# Fitting an antibody to an acidic face of a DUF4347 protein

A surface rich in aspartate and glutamate poses a chemical problem. Its carboxylates are well served by water, and a binder that covers them has to offer something in return while also fitting the nonpolar side chains between them. The target here, a DUF4347 domain-containing protein from Myxococcales, presents such a surface across helices and an adjoining loop.

Target sequence: MSHVLVHLVGDGATREARRLVEHLQASRPAASIIQDELPPHAEVDTALTSASPESSAVCVSHGGPRGLGPDRERVWASAEELGLVFRGRRVYAYACDTAGGLDSLGARAVEAGIAVFVGHEGPITAPLPDEAMEMVESVASAAILGFIDGTDDERALRTLVLEAGDAYLPDDIPIDRAAITAGRPNFWTQSELFDKLAFSLRVHRGQ

The binder is an antibody Fv with heavy and light chains, each numbered sequentially rather than by an antibody convention.

Starting design: VH: EVQLQQSGPELVKPGASVKISCKASGYTVTGRQINWVKQSHGKSLEWIGNINIGNGDTSYNQKFKGKATLTVDKSSTTAYMELRSLTSEDSAVYYCTRLFKRLRFYEYWGQGTTLTVSS VL: DIVMTQSHKFMSTSVGDRVSITCKASQDIGNYLAWYQQKPGQSPKLLIYSASYQFTGVPDRFTGSGSGTDFTFTISSVQAEDLAVYYCQQNYSRHTTFGGGTKLEIK

Predicted starting complex, target first:
Amino acid sequence: MSHVLVHLVGDGATREARRLVEHLQASRPAASIIQDELPPHAEVDTALTSASPESSAVCVSHGGPRGLGPDRERVWASAEELGLVFRGRRVYAYACDTAGGLDSLGARAVEAGIAVFVGHEGPITAPLPDEAMEMVESVASAAILGFIDGTDDERALRTLVLEAGDAYLPDDIPIDRAAITAGRPNFWTQSELFDKLAFSLRVHRGQ
Amino acid sequence: EVQLQQSGPELVKPGASVKISCKASGYTVTGRQINWVKQSHGKSLEWIGNINIGNGDTSYNQKFKGKATLTVDKSSTTAYMELRSLTSEDSAVYYCTRLFKRLRFYEYWGQGTTLTVSS
Amino acid sequence: DIVMTQSHKFMSTSVGDRVSITCKASQDIGNYLAWYQQKPGQSPKLLIYSASYQFTGVPDRFTGSGSGTDFTFTISSVQAEDLAVYYCQQNYSRHTTFGGGTKLEIK
């Protein structure tokens, strides 16, 4: 299935996300990639219409109730603007705080014209060593790749993330988290982030 | 898609042994632990033990130590359970199932193997 | 061993009714609880994991709740095809244990 990838790059966090973008591109090459701080909406619209009427979009950026943006301060697109740019399309927003509840960015974006919006409730990133980030990016890509391949079911997307994360965990996972973290802070940070990626995932559907 | 295919029903005499197979196919390697569960007629489910397909490591319910032996053929992704010194109390349906490690649920089940021990 | 108790071995209901099945653990198991459905002649099928999360492909009418020692599985509007035995399972310990099962009968 065809898709366009939009990577809003305006600070250290969004620059670090290029690793995820590279992994996604290696696995499912996009019809078009836009990597820019504040790309004109017309450029994104042109990329989408040039790809196909059925093309989905994957956005990698900062998120929040106000919209998607290249950093924590600037908004590239509000819910209404997302509804215009991505009208009638399937969109996955890999960004914090995009999809929790009826007043979320995702809920308002589908009201504004998006057919399907996949996002996350609350934060989905944490500072980690580079090797840990590769594992997290691999796990995060599982849902995005499933979405690109046509999967819109929230439980199915969650299962993809859970299964990907399970592959990186030891066979003998201790039950008592408090006892475990005493000697393995990076292990539990990764496990917590895998859980956040899976259980924060939300799907909003338009009328 | 993951499938667990078990060997067919067994009718055996007391004192004999039986070996039940469980072949994993489809998507495979990351759900490496195969668990075995006993269900006696009209009763609940009882965990027997598990085996790691990759390295053969086993863990047993104490109740089944000496009764059950778990092995694996890594090249065919097939787990085996041998039950020895059979009695009528061993008559049951036996399931293999795959453990999801983090959350510890059994997401895929074999179709079951009915064992009947009769004189 | 952690004992899982389902107090009702049988429950009778009608299509369209709401039914709740309970399960009690002999110690605090957090949310490490799963619910399974076993229809006549079939293998168990996972419905709910981590006490409250529906597995893929599970109809919305099946829900789970609870934590610690007291857990509830609910069918919001029973269908004829829901005739089955329902088992809870703790997976808090390596030695996993199951409840005795609750058979749901449809009038």

All structures and outcomes here come from computed predictions of the interface, and no affinity has been measured. Each design makes one swap in the reference, meaning the best design so far. Binder residues are marked heavy or light, and all others belong to the target.

## The heavy chain at the helix and acidic loop

What does heavy F100L do to the starting design? The phenylalanine, in CDR-H3, rests against L162, E163 and D166 on a target helix.

Prediction: Affinity increases, and this design becomes the reference. Leucine touches the same three residues, while heavy E107 comes into contact with E163. A smaller, nonaromatic side chain may sit more comfortably on this partly acidic patch, though the contacts give no clear explanation.

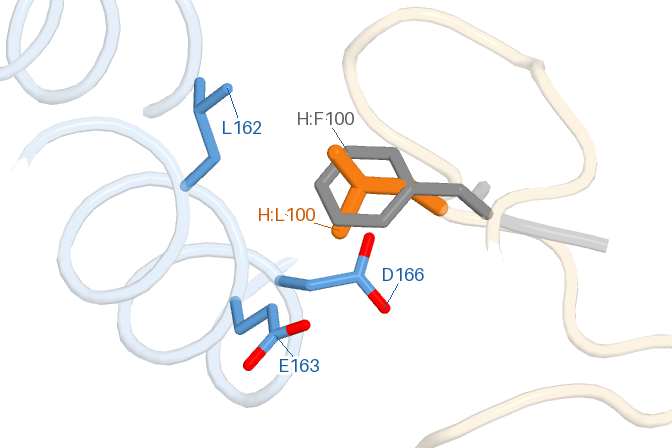
Heavy F100L beside target L162, E163 and D166, with the old side chain in gray, the new one in orange and target residues in blue. In every panel, a dashed line is a polar contact in that particular model; the text goes by what most predictions agree on, which may be fewer bonds.

How does heavy N52Y fare? This CDR-H2 asparagine lies against D171 in the target's loop and forms a hydrogen bond with it.

Prediction: The swap decreases predicted affinity and is dropped. Tyrosine still touches D171, but the hydrogen bond is gone and heavy Q33 loses its own contact with that aspartate. The short amide probably places a donor where the much longer phenol cannot.

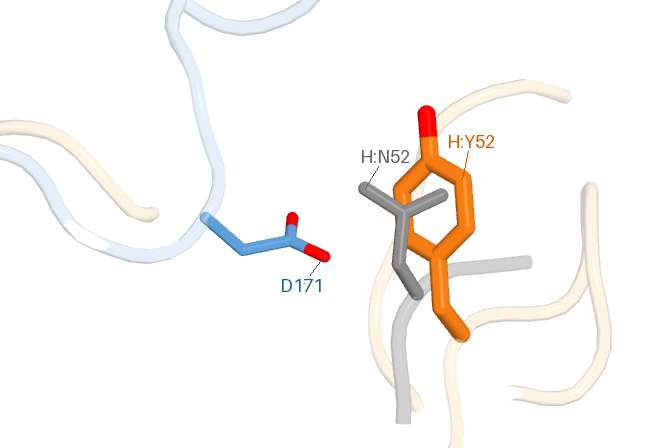
Heavy N52Y beside target D171.

What follows from heavy L103I? The CDR-H3 leucine nestles against L162 and F199, a nonpolar patch on the target's helices.

Prediction: Affinity stays about level, so leucine remains. Isoleucine only grazes L162, and light Y49 also loses contact with that residue. Branching nearer the backbone seems to loosen the fit, but at no evident cost.

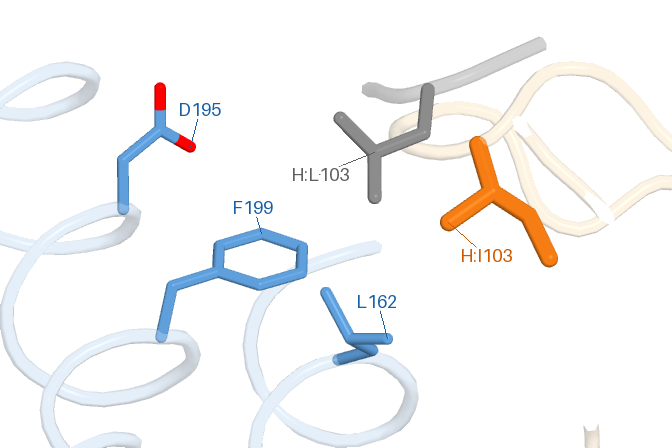
Heavy L103I with target L162, D195 and F199.

## Around the rim of the site

What happens with light T56S? This CDR-L2 threonine touches R155 and A156, and makes hydrogen bonds to T159 and the backbone of R155.

Prediction: There is little change in predicted affinity, and the reference stands. Serine keeps only the contact with R155. The lost hydrogen bonds apparently add little, perhaps because water can replace them.

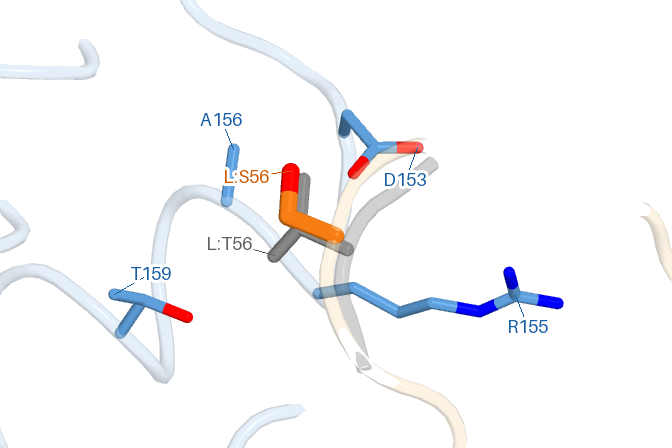
Light T56S with target D153, R155, A156 and T159.

What is the effect of heavy N50K? The asparagine, in CDR-H2, has no consistent contact with the target.

Prediction: Affinity is essentially unchanged, and the swap is not kept. Lysine does reach D172 to form a salt bridge. The attraction may only just repay the cost of restraining a flexible side chain and stripping water from both charges.

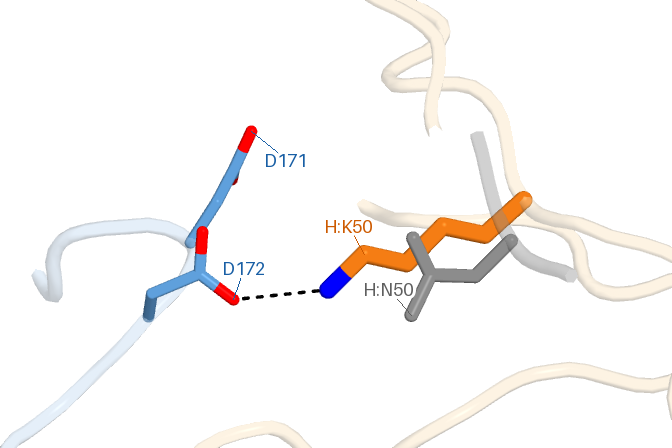
Heavy N50K near target D171 and D172.

How does the interface respond to heavy Y108R? This tyrosine at the end of CDR-H3 makes a hydrogen bond to E163.

Prediction: The design roughly matches the reference in predicted affinity, so tyrosine stays. Arginine finds no lasting partner, despite the nearby glutamate. Elsewhere, heavy R32 gains contact with D166 and heavy K101 with P170, which may offset the lost bond.

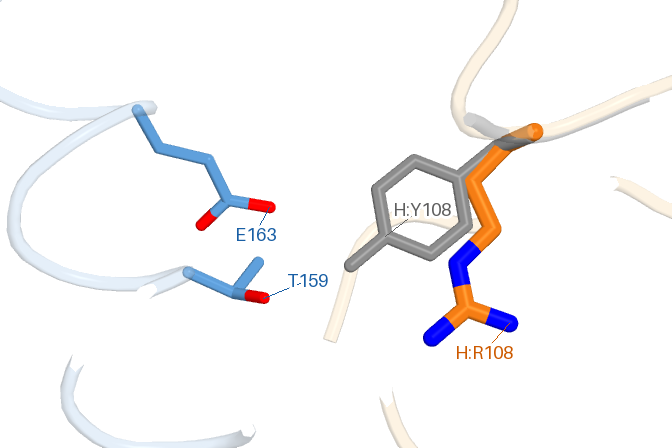
Heavy Y108R near target T159 and E163.

What about heavy T30L? The CDR-H1 threonine just brushes A167.

Prediction: Affinity hardly moves, and threonine is retained. Leucine makes no stable contact, so this position probably lies too far out for added nonpolar surface to help.

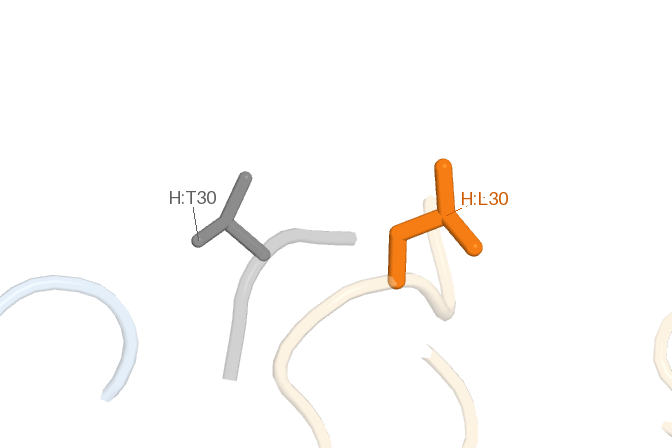
Heavy T30L, with no target residue close enough to be drawn.

## The light chain loops

What comes of light Q54I? This CDR-L2 glutamine lies along R155 and forms a hydrogen bond with it.

Prediction: Affinity increases, and light I54 joins heavy L100 in the reference. Isoleucine keeps the contact with R155 without the hydrogen bond. Nearby, light T56 loses both its hydrogen bonds and its contact with A156, and settles against T159. Arginine has a hydrocarbon stem that a nonpolar neighbor can cover, and that packing may be worth more here than the polar contacts given up.

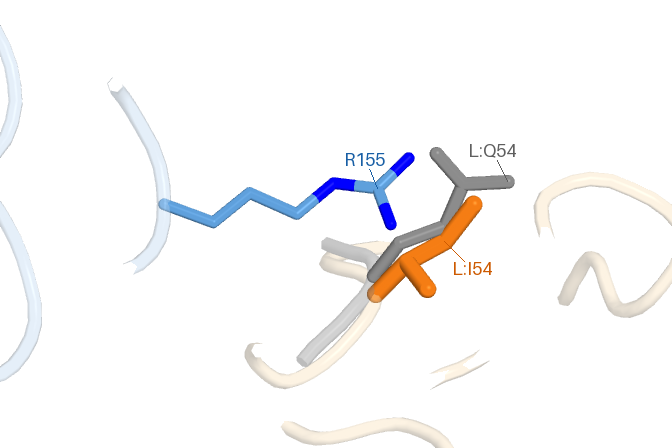
Light Q54I beside target R155.

Where does light N91S lead? The asparagine, in CDR-L3, makes only glancing contact with I175.

Prediction: An increase in predicted affinity makes this design the reference. Serine has no regular contact with the target, and heavy L100 loses its contact with L162. These changes do not explain the gain. The smaller side chain might let neighboring loops settle more easily.

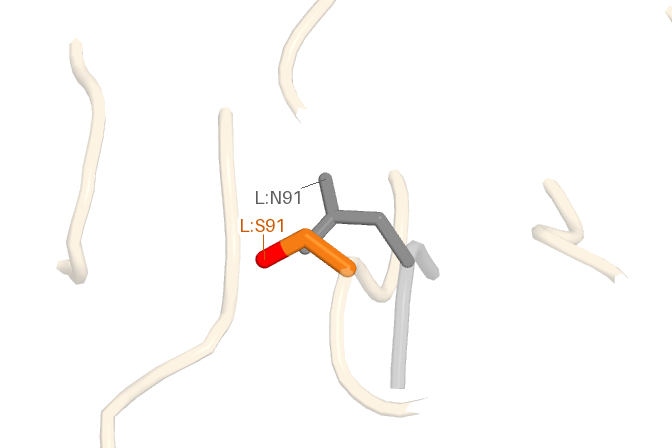
Light N91S, with no target residue near enough to be shown.

## Across the central helix

What does heavy R102Y change? This CDR-H3 arginine lies against L169 and forms a salt bridge with D195.

Prediction: Affinity decreases sharply, and arginine stays. The variant has no reliable bound arrangement, so its contacts cannot be described. Arginine offers a long stem for the leucine and a positive tip for the aspartate, and a rigid, neutral ring probably cannot do both jobs.

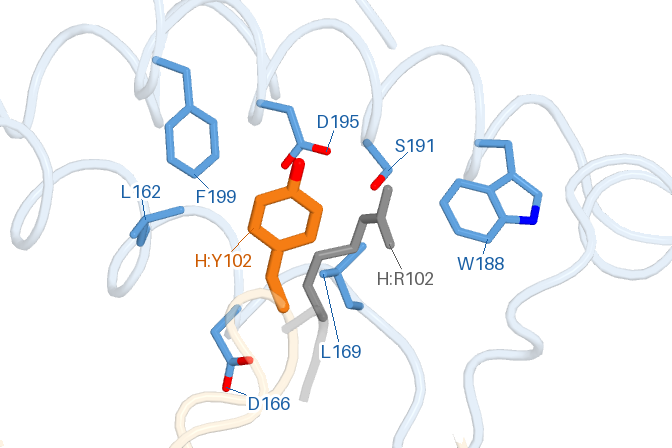
Heavy R102Y laid onto the earlier design's pose, with target residues including L162, D166, L169, D195 and F199.

How does light F55Y compare? The CDR-L2 phenylalanine skims R155 and T159.

Prediction: Affinity is about the same, and the swap is set aside. Tyrosine rests more fully on T159, but its hydroxyl makes no hydrogen bond to the target, which may be why it adds so little.

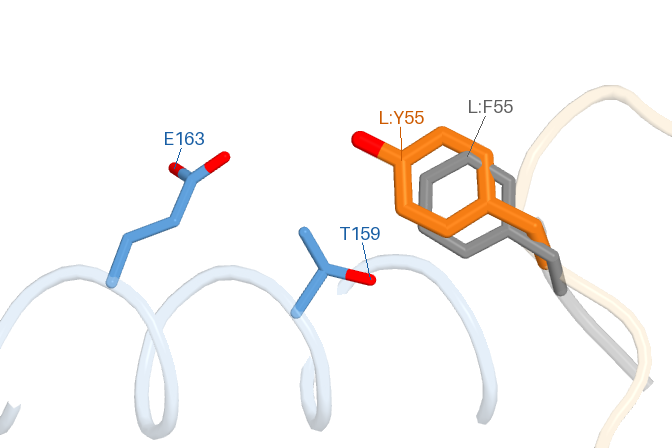
Light F55Y near target T159 and E163.

What results from heavy R32Y? This CDR-H1 arginine donates a hydrogen bond to the backbone of E163.

Prediction: No clear shift in predicted affinity appears, and the reference holds. Tyrosine loses that bond and only brushes D166. Meanwhile, heavy L100 regains L162 and the backbone of heavy R102 bonds to D166. Those gains may balance the loss, and a positive charge seems dispensable here.

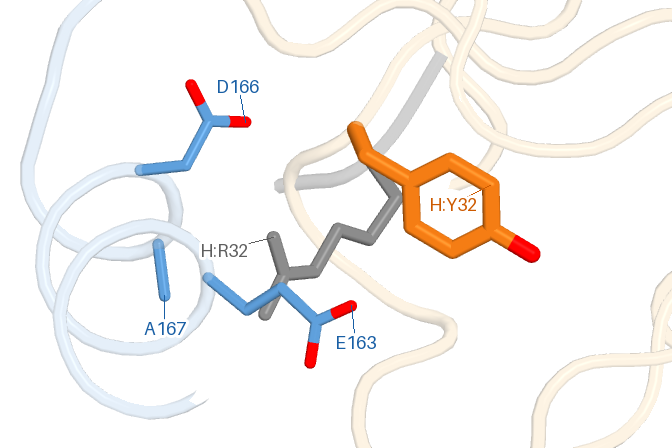
Heavy R32Y with target E163, D166 and A167.

## The residues around D171

What happens with heavy Q33Y? The CDR-H1 glutamine sits against D171.

Prediction: Affinity decreases, so glutamine is kept. Tyrosine touches D171 and adds a hydrogen bond to it, while heavy L100 regains L162 and the heavy R102 backbone bonds to D166. However, heavy N52 no longer packs against D171. The ring may crowd the polar groups around this aspartate, at a cost the new contacts do not cover.

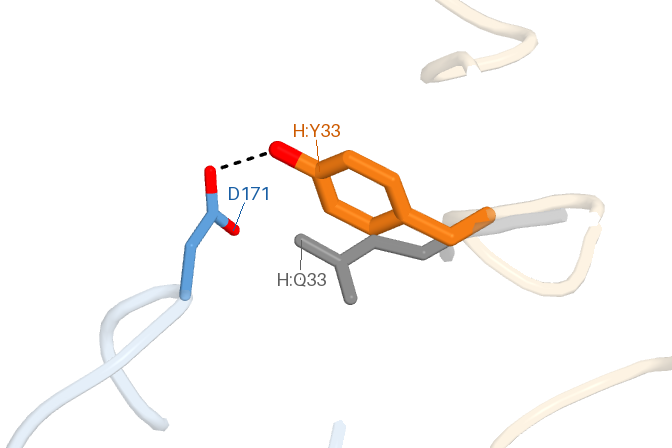
Heavy Q33Y beside target D171.

What is the outcome of heavy K101W? This CDR-H3 lysine touches D166 and D171, forms a salt bridge with D171, and makes hydrogen bonds to the backbones of D166 and L169. Its own backbone also bonds to D166.

Prediction: A large decrease in predicted affinity leaves the reference in place. The variant cannot be positioned on the target with confidence. Lysine's slender chain and charged tip suit a cluster of oxygen atoms, whereas tryptophan is bulky, neutral and has only one side-chain donor. Loss of charge and poor fit could both contribute.

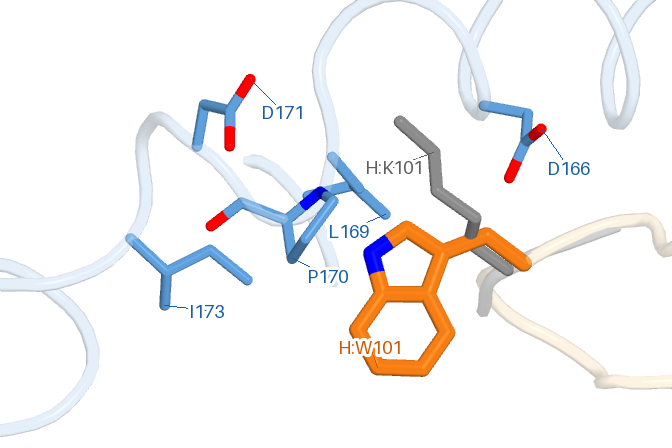
Heavy K101W with target D166, L169, P170, D171 and I173.

## The whole interface

The best design carries heavy F100L, light Q54I and light N91S. Its predicted affinity is far higher than that of the starting design, and the modelled interface is moderately confident.

Best design: VH: EVQLQQSGPELVKPGASVKISCKASGYTVTGRQINWVKQSHGKSLEWIGNINIGNGDTSYNQKFKGKATLTVDKSSTTAYMELRSLTSEDSAVYYCTRLLKRLRFYEYWGQGTTLTVSS VL: DIVMTQSHKFMSTSVGDRVSITCKASQDIGNYLAWYQQKPGQSPKLLIYSASYIFTGVPDRFTGSGSGTDFTFTISSVQAEDLAVYYCQQSYSRHTTFGGGTKLEIK

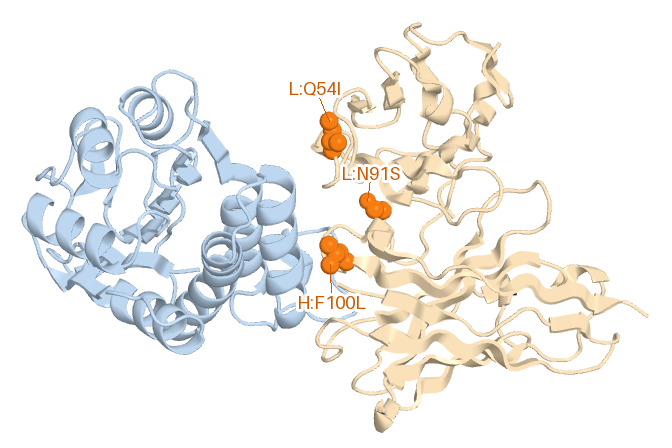
The final complex, with the target in pale blue, the binder in pale orange and side chains that differ from the start as orange spheres.

## What this target wants

Above all, the predictions favor long, positive side chains in CDR-H3: heavy K101 for D171 and the nearby backbone, and heavy R102 for L169 and D195. Around D171, they favor keeping the amides of heavy N52 and heavy Q33. Large aromatic swaps lower predicted affinity at all four positions.

Beside this polar core, the predictions favor aliphatic side chains at heavy 100, against the helix, and at light 54, against R155, along with a small serine at light 91. Heavy L103 covers L162 and F199, though isoleucine does about as well. Light Y49 and light Y53 also meet F199, and salt bridges join light D60 to R155 and light R94 to D172, but no swap tests these positions.

The predictions give no support to adding positive charge simply because the target is acidic, since neither heavy N50K nor heavy Y108R helps. Hydrogen bonds made by light T56, heavy R32 and heavy Y108 can each be given up with little predicted effect. The favored design keeps charge where it fits closely and avoids bulky rings around D171 and D195.